# An antibody Fv against YagA, one design at a time

## The starting interface

The starting design was an antibody Fv modelled on a surface formed mostly by strands of the YagA protein from Enterobacterales. No lab measurement was made: a prediction model supplied the structures, and each effect was called from its assessment of the interface.

Target sequence, possibly a single domain of the protein: MKVLTFKNDTVSVGDVFVSSWGYEQTNVTFYQVLSVHGKKTVTVREIRANSEYTDSMVGFKTPVLNDFTGECFKRQIKDFGDELAIKIEDFETAYKTLPEEKHRFSSYY

Starting design: VH: QVQLVQSGAEVKKPGASVKVSCKASGYPFTAHFIEWVRQAPRQGLEWMGEILAQSGFTRLNQKFKDRVTMTRDTSTSTVYMELSSLRSEDTAVYYCARGRPTGGFDYWGQGTLVTVSS VL: DIVMTQTPLSLSVTPGQPASISCRSSQSLELSPNYNLLYWYLHKPGQPPQLLIYEATKRYSGVPDRFSGSGSGTDFTLKISRVEAEDVGVYYCMQIWSGPYTFGGGTKVEIK

Structure prediction before any mutation:
Amino acid sequence: MKVLTFKNDTVSVGDVFVSSWGYEQTNVTFYQVLSVHGKKTVTVREIRANSEYTDSMVGFKTPVLNDFTGECFKRQIKDFGDELAIKIEDFETAYKTLPEEKHRFSSYY
Amino acid sequence: QVQLVQSGAEVKKPGASVKVSCKASGYPFTAHFIEWVRQAPRQGLEWMGEILAQSGFTRLNQKFKDRVTMTRDTSTSTVYMELSSLRSEDTAVYYCARGRPTGGFDYWGQGTLVTVSS
Amino acid sequence: DIVMTQTPLSLSVTPGQPASISCRSSQSLELSPNYNLLYWYLHKPGQPPQLLIYEATKRYSGVPDRFSGSGSGTDFTLKISRVEAEDVGVYYCMQIWSGPYTFGGGTKVEIK
Repeated sequence: MKVLTFKNDTVSVGDVFVSSWGYEQTNVTFYQVLSVHGKKTVTVREIRANSEYTDSMVGFKTPVLNDFTGECFKRQIKDFGDELAIKIEDFETAYKTLPEEKHRFSSYY
Repeated sequence: QVQLVQSGAEVKKPGASVKVSCKASGYPFTAHFIEWVRQAPRQGLEWMGEILAQSGFTRLNQKFKDRVTMTRDTSTSTVYMELSSLRSEDTAVYYCARGRPTGGFDYWGQGTLVTVSS
Repeated sequence: DIVMTQTPLSLSVTPGQPASISCRSSQSLELSPNYNLLYWYLHKPGQPPQLLIYEATKRYSGVPDRFSGSGSGTDFTLKISRVEAEDVGVYYCMQIWSGPYTFGGGTKVEIK
């Protein structure tokens, strides 16, 4: 299986990227790598998440691997040294995460 | 390498405002939080609030809600914390720190001493 | 607000001897089995605080293995197996279960 190699990390099919974003709340969106290309390009697709709550509208999310939604798209990985990132949109950047890591969210509004 | 660099020390009179900057580098700025924590002389650490760099959305400690404003500038990767209506008990070292989306504050600025005296 | 209570308030330790610091929260910090929203920091003189332990038991990158965290729910412990001169400072626990995030009152560790 092809693996993309960076200074301090690698990326392979099945790896997950996560973004935190939102204007009046903190949304958490997960993207799973479907394929790797060249030296730094991935095809990704959004996946659904599980939620665990500490309050009625606040908690932590984890990705549900292979539970895809939306369309796939290609992005180039930027290597920050300690983190690998892909730019989803002008206002949304996602970084590599382990699937067991829990990410803070809020759902007000 | 992740780095947070804060603006210099300030001396203020009661009733004034102070605005502390925190310039981030070495990581995807818009994917993380910036936390603000202060420490008054001979006191412990006190969380003031956080800002999501992507959107500017904030969550503030209710103790400071009416007096603190946090903003960010994504073009310069800089966060600002402004504390208004200063009192002598606001004399403290103010830290910015990177808040991990998974929790914990892993990289800290060098701190900014704000002294409030008449 | 969640109250975090640390004991003792201070420790004076002979170099090479162990140290143990207790942190208790006013409510459970256990989000799921073996997953507690509790963090430990060291504030050394003249430096900003540094993260030592995340999620109650996990050492942050670069933290020596003489530091270990344990506990769950409402009771947590930070242990230093062999205290060194560079470990001097004030230790704080912190919760992120709910806002406002709150720190314990701190435990000062000194070398005697």

Numbering runs sequentially along each chain rather than following an antibody scheme, and binder residues are labelled heavy or light.

Target R104 sat at the center of the interface. It formed salt bridges with heavy E35 and E50, lay against heavy F33, and hydrogen-bonded to light Y101 and the CDR-H3 backbone. On one side, CDR-H1 rested on target F80 and Y95, while heavy H32, R98 and Y107 engaged the target's acidic pair, D82 and E83. CDR-H2 followed the target from S20 to Q25 and also reached target F91. The light chain gathered L31, L37 and I96 around target F60, with further contacts to target T54 and K102.

## CDR-H3 and its flanking loops

Heavy P101R, in CDR-H3, was predicted to bind better than the starting design. The proline had rested against target Y95. The arginine kept the backbone-to-backbone hydrogen bond with target R104 and added a salt bridge to target E83, while heavy P28 and T30 picked up contacts with target Y95. A long, positive side chain probably suited this position because it could reach the acidic patch. This design became the current lead.

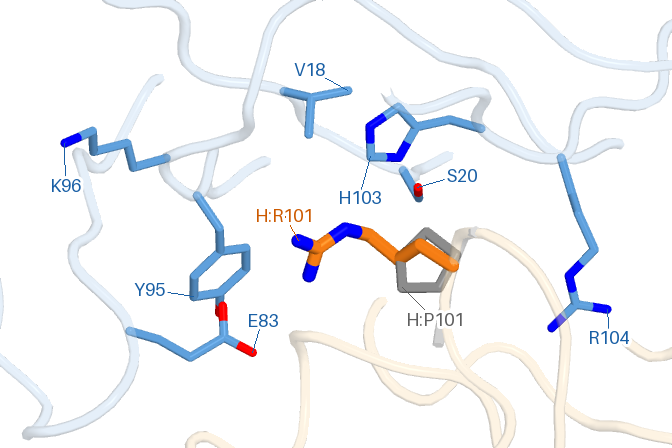
Heavy P101R with target V18, S20, E83, Y95, H103 and R104, showing the old side chain in gray, the new one in orange and target residues in blue. Here and below, any dashes link polar atoms that lie close in one sampled model; the text goes by what most predictions agree on, which may be fewer bonds.

With light P33V, predicted binding was essentially unchanged. Neither proline nor valine made a lasting contact with the target from this CDR-L1 position, and the loop apparently did not need the rigidity of proline. The replacement was not kept.

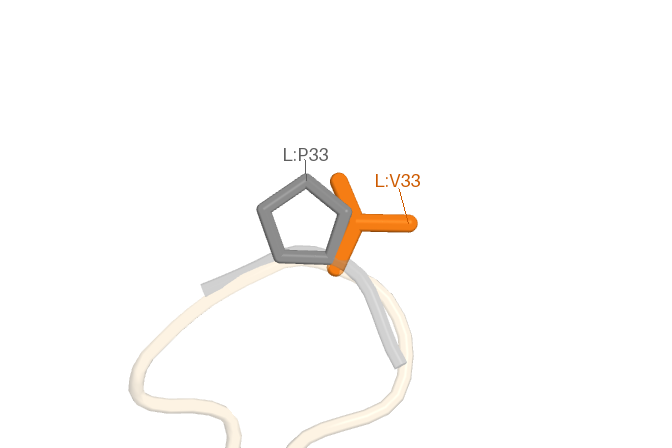
Light P33V, with no target residue near enough to be drawn.

Light I96K, in CDR-L3, was strongly disfavored by the calculation. The isoleucine had lain against target F60. With lysine, the complex could not be placed reliably, so there were no new contacts to interpret. A likely cause was the cost of putting a charge into the nonpolar cluster around that phenyl ring. The current lead kept its isoleucine.

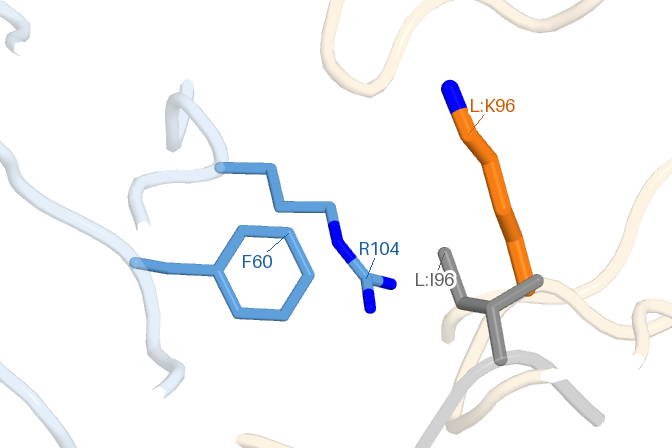
Light I96K beside target F60 and R104.

Heavy F57G left predicted binding about where it was. In CDR-H2, the phenylalanine had covered target Y23, E24 and Q25, whereas glycine only grazed Y23. Nearby, heavy Q54 gained packing against target F91. Despite its broad contact, the ring seemed to contribute little on this fairly polar loop, or its loss was offset. The current lead stayed as it was.

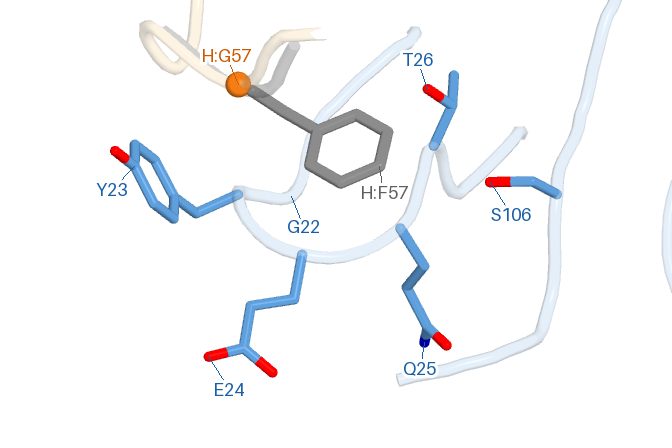
Heavy F57G along target G22 to T26, with target S106 also drawn.

The design carrying heavy R101L was predicted to bind far worse. Leucine preserved the backbone hydrogen bond to target R104 and settled against target S20, Y95 and H103, but the salt bridge to target E83 was gone. Heavy P28 and T30 also lost their contacts with target Y95. Nonpolar packing appeared to be a poor substitute for the charge pair, and arginine was retained.

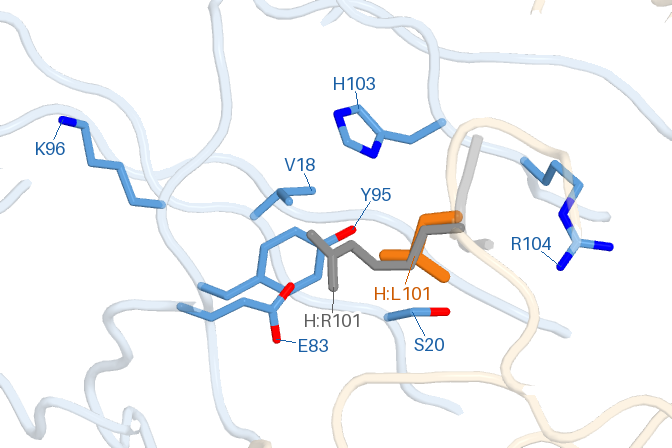
Heavy R101L among target S20, E83, Y95, H103 and R104.

Predicted binding improved with heavy G104E, further along CDR-H3. Neither the glycine nor the glutamate held a steady target contact. Elsewhere, heavy R101 gained packing against target V18, heavy T102 left target K102, and heavy Q54 traded hydrogen bonds with the backbone of target S20 and T93 for bonding to that of F91. The contacts did not directly explain the gain, although a change in loop shape was one possibility. The replacement was carried into the current lead.

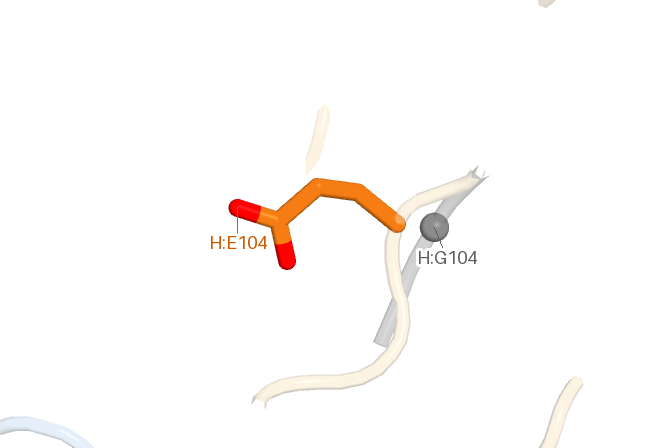
Heavy G104E, with no target residue within drawing range.

## Around target K102

Heavy T102N reduced predicted binding. This CDR-H3 threonine had leaned on target E101, while asparagine only brushed target F60, K102 and R104. Light L31 gained contact with target K102, and heavy L52 lost contact with target W21. The compact, branched threonine may have fitted more snugly than the more polar amide, and it stayed.

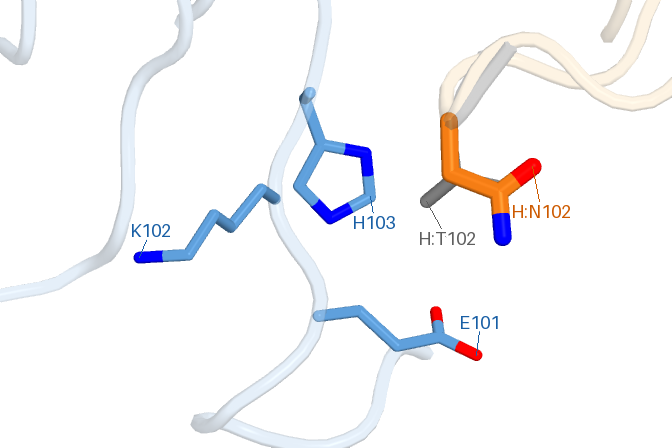
Heavy T102N next to target E101, K102 and H103.

Light Y35Q, in CDR-L1, was disfavored by the calculation. The tyrosine had lain along target K102, and glutamine kept that contact while adding a hydrogen bond. The contacts alone therefore did not account for the loss. A broad ring may shelter a lysine side chain better than a flexible amide, whose hydrogen bond must compete with water. The replacement was dropped.

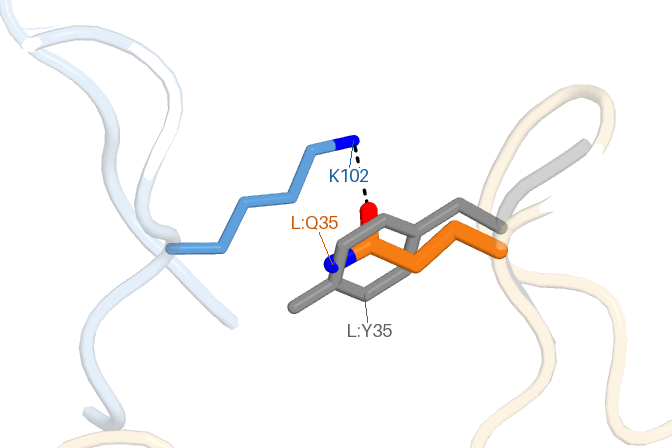
Light Y35Q alongside target K102.

## Target Y95, the acidic pair and the S20 strand

Heavy P28Y + heavy L52M was predicted to bind better than the current lead. In CDR-H1, tyrosine kept the proline's contacts with target F80 and Y95 and touched A85 in place of E83. In CDR-H2, methionine stayed against target S20 but gave up W21. Heavy R101 gained packing against target S20 and Y95, and heavy Q54 took over from heavy S55 in bonding to the backbone of target G22. Heavy F57 lost its contact with target Y23, and light W97 its hydrogen bond to the backbone of target T54.

An aromatic ring on an aromatic patch and an adaptable methionine were both plausible contributors, but this design could not separate them. Both entered the current lead.

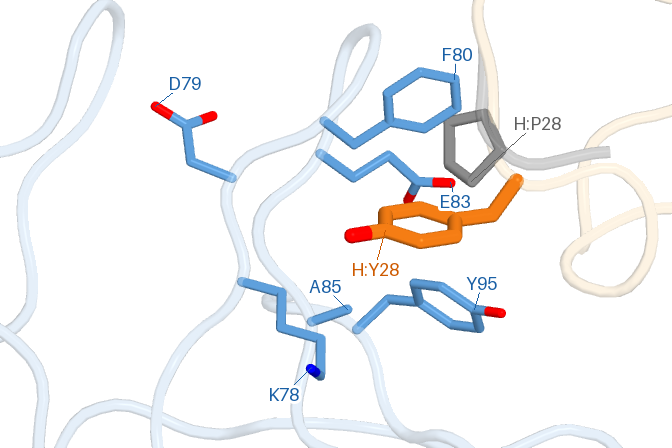
Heavy P28Y with target K78, D79, F80, E83, A85 and Y95.

With heavy R100Y, predicted binding was sharply reduced. The arginine's steady contact had been a hydrogen bond from its backbone to target R104. Tyrosine preserved this and added a hydrogen bond to target E83, while neighboring heavy R101 lost its packing against target S20. These small shifts did not explain so large a drop. The arginine may have supported the shape of CDR-H3 or supplied useful charge near the target's acids, and it was kept.

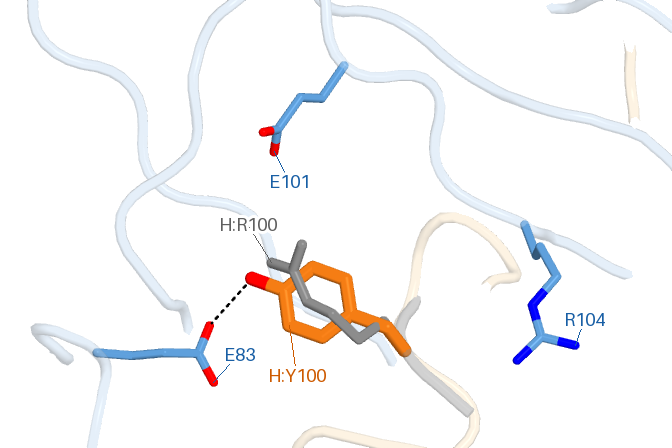
Heavy R100Y near target E83, E101 and R104.

Heavy Y28A + light W97Y was predicted to bind worse. Alanine still touched target F80 and Y95 but no longer reached A85. In CDR-L3, tyrosine reproduced the tryptophan's packing and backbone hydrogen bond with target T54. Light S32 gained a hydrogen bond to target E52, but heavy Q54 lost its hold on target W21 and G22, as did heavy R101 on target S20. Either smaller side chain could have been responsible, and neither was adopted.

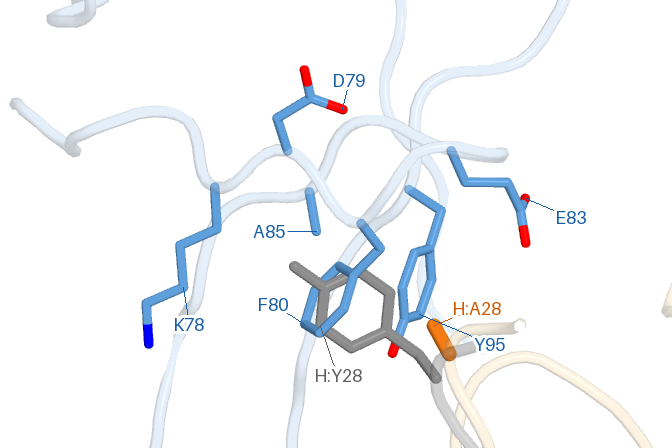
Heavy Y28A facing target F80, E83, A85 and Y95.

Heavy Q54H, in CDR-H2, lowered predicted binding. Glutamine had rested on target W21 while hydrogen-bonding to the backbone of target G22 and F91. Histidine held on to W21 and F91 but missed G22. The flexible amide was probably better able to span these separate stretches of backbone than a rigid ring, and the current lead kept it.

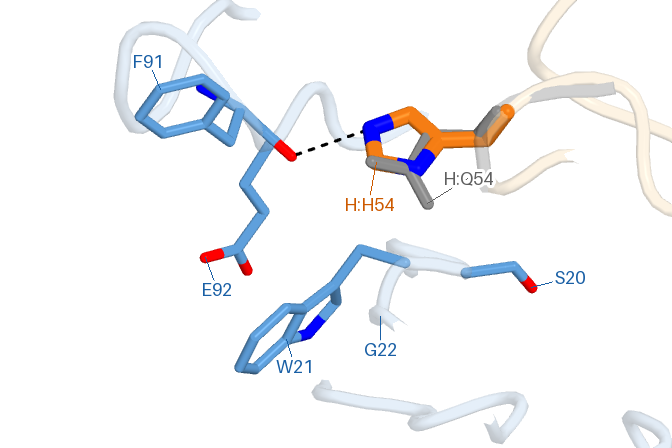
Heavy Q54H among target S20, W21, G22, F91 and E92.

Heavy H32R was heavily disfavored by the calculation. The CDR-H1 histidine had hydrogen-bonded to target E83, and arginine turned this into a salt bridge while also lying against target Y95. Heavy Y28 and F33 gained contacts too, but the backbone of heavy G99 lost its hydrogen bond to target R104. With heavy R101 already paired to target E83, another long cation may have crowded the site and disturbed CDR-H3. Histidine remained in place.

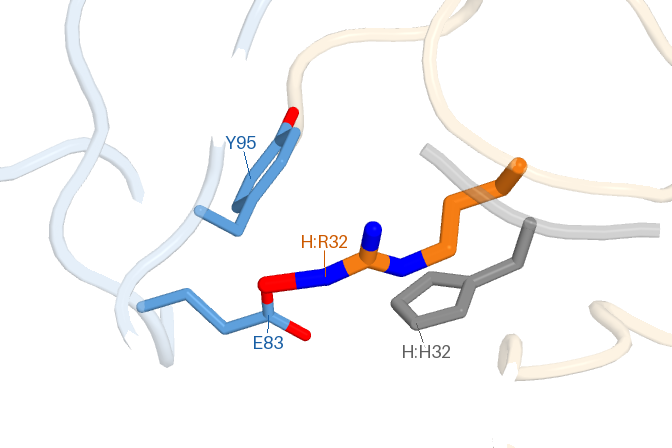
Heavy H32R beside target E83 and Y95.

For heavy R98P + heavy R101W, predicted binding was greatly reduced. In the current lead, heavy R98 formed a salt bridge with target D82 from the base of CDR-H3, and proline had no lasting target contact there. Tryptophan spread over target V18, Y95, T97 and H103, but lacked both the salt bridge to E83 and the backbone hydrogen bond to R104. Hydrogen bonds from heavy R100 to target R104 and from light S32 to target K102 also disappeared. Lost charge pairing and a distorted loop were both reasonable explanations, with neither replacement tested alone. The design was set aside.

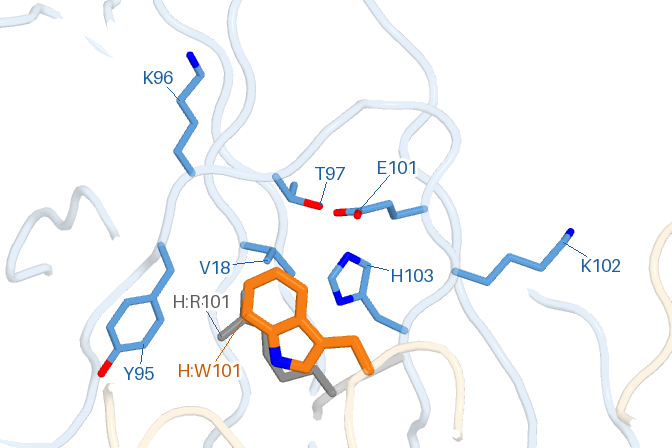
Heavy R101W with target V18, Y95, T97 and H103.

## CDR-H2, the base of CDR-H3 and the light-chain edge

Heavy R59V made no appreciable difference to predicted binding. In the current lead this CDR-H2 arginine only skimmed target V58, and valine made no steady contact. The position seemed peripheral, unlike those of the arginines paired with target acids. The replacement was not carried forward.

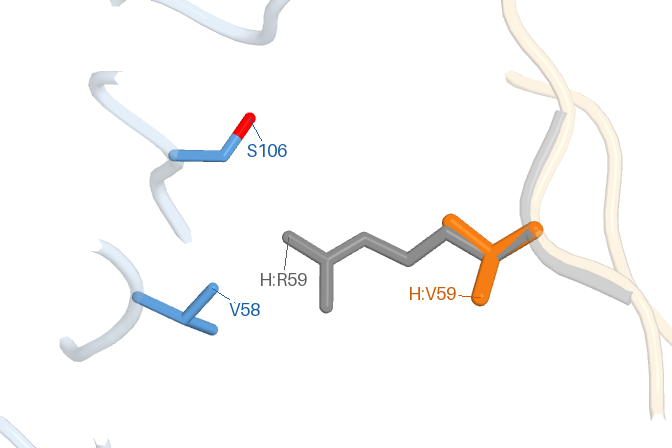
Heavy R59V near target V58 and S106.

Heavy R98I + light Y35D was predicted to bind much worse. Isoleucine gave up the salt bridge to target D82, and heavy R101, although itself unchanged, lost its salt bridge to target E83 and its contact with V18. Across the interface, the new aspartate stayed against target K102 and formed a salt bridge with it, as did light E55. The new charge pairs apparently could not make up for those lost at the acidic patch, though removing the tyrosine ring may also have cost something. Neither replacement was kept.

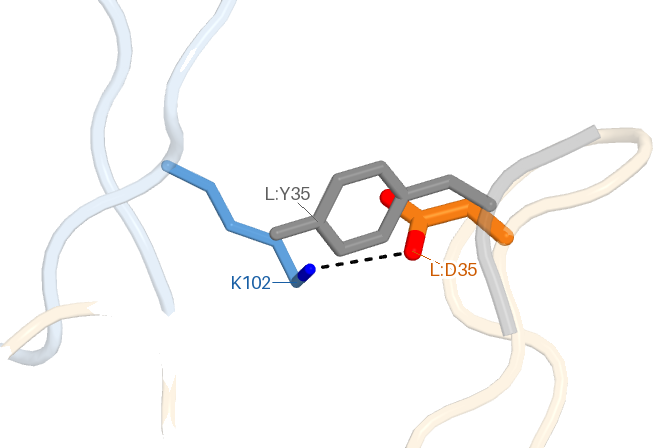
Light Y35D next to target K102.

With light L37I, predicted binding held steady. Leucine and isoleucine both met target F60 from CDR-L1, and light W97 regained a hydrogen bond to the backbone of target T54. This side of the phenyl ring seemed to accept either aliphatic shape. The current lead retained leucine.

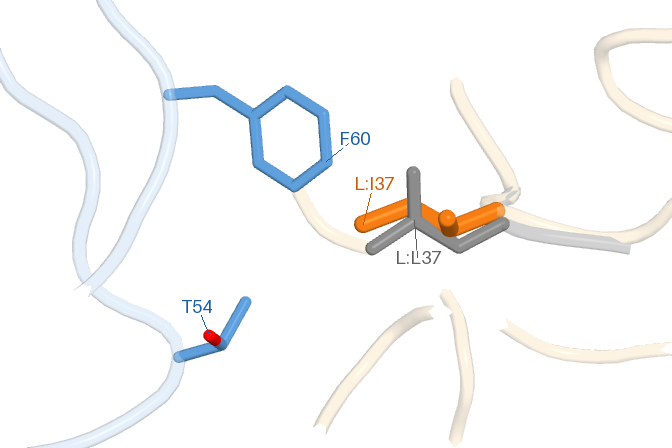
Light L37I with target T54 and F60.

Heavy M52L, which restored the starting residue, was disfavored by the calculation. Leucine touched target W21 as well as S20, and heavy Y28 gained contacts with target K78 and E83. Heavy R101 added backbone hydrogen bonding to target R104 but lost its packing against target S20. Because heavy Y28 was still present, this design showed that methionine made its own contribution in that background. Its unbranched chain may have allowed a better fit around target S20, and it was retained.

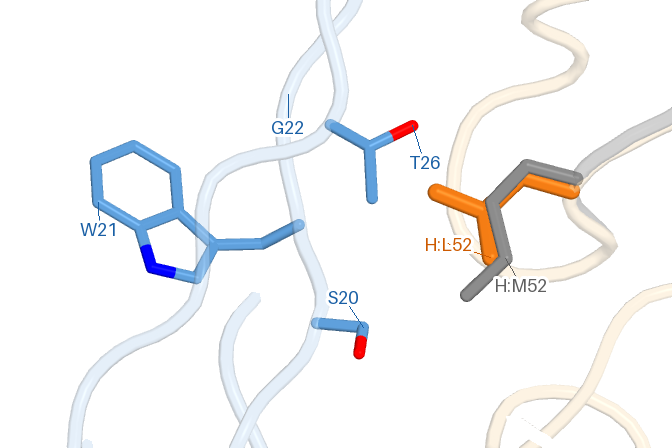
Heavy M52L beside target S20, W21, G22 and T26.

## The whole interface

The best design overall carried heavy P28Y + L52M + P101R + G104E, with the light chain unchanged. It was predicted to bind far better than the starting design, and its interface was modelled with confidence.

Final design: VH: QVQLVQSGAEVKKPGASVKVSCKASGYYFTAHFIEWVRQAPRQGLEWMGEIMAQSGFTRLNQKFKDRVTMTRDTSTSTVYMELSSLRSEDTAVYYCARGRRTGEFDYWGQGTLVTVSS VL: DIVMTQTPLSLSVTPGQPASISCRSSQSLELSPNYNLLYWYLHKPGQPPQLLIYEATKRYSGVPDRFSGSGSGTDFTLKISRVEAEDVGVYYCMQIWSGPYTFGGGTKVEIK

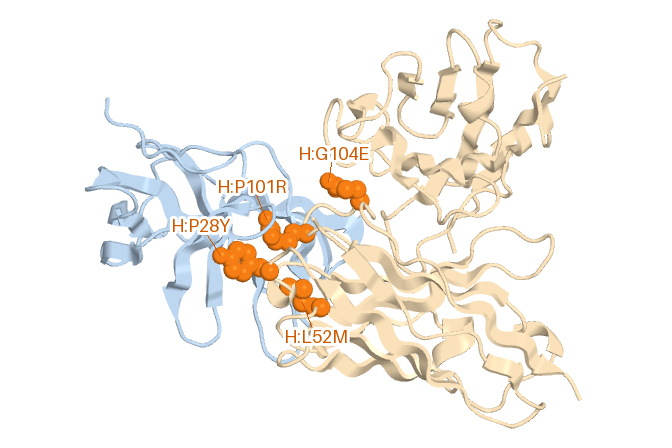
The whole final complex, with the target in pale blue, the binder in pale orange and the side chains that differ from the start as orange spheres.

The predictions favored a binder that enclosed target R104 and matched the acidic pair with well-placed positive charges. Heavy E35, E50 and F33, light Y101 and the backbone of heavy G99 to R101 formed the enclosure, although the acidic and aromatic members were never varied. Arginine at heavy 101, paired with target E83, was preferred to proline and strongly preferred to leucine. Heavy R98 paired with target D82, and both designs lacking it fared far worse, though each carried another replacement. Arginine was also preferred to tyrosine at heavy 100, whereas heavy 32 did much better with histidine than with yet another arginine.

Around that center, the calculation favored flexible methionine at heavy 52 against target S20, glutamine at heavy 54 bridging the target backbone, threonine at heavy 102, and tyrosine at light 35 along target K102. Aliphatic side chains at light 31, 37 and 96 surrounded target F60. Tyrosine at heavy 28 plausibly suited target F80 and Y95, but its effect was never isolated, and glutamate at heavy 104 helped without a steady contact. Light 33 and 37 and heavy 57 and 59 tolerated the replacements tried.

The predictions argued against placing a charge at light 96 beside target F60, exchanging the CDR-H3 arginines for nonpolar or aromatic residues, and choosing a replacement merely because it added a hydrogen bond or salt bridge. Several designs gained such a bond and were still predicted to bind worse.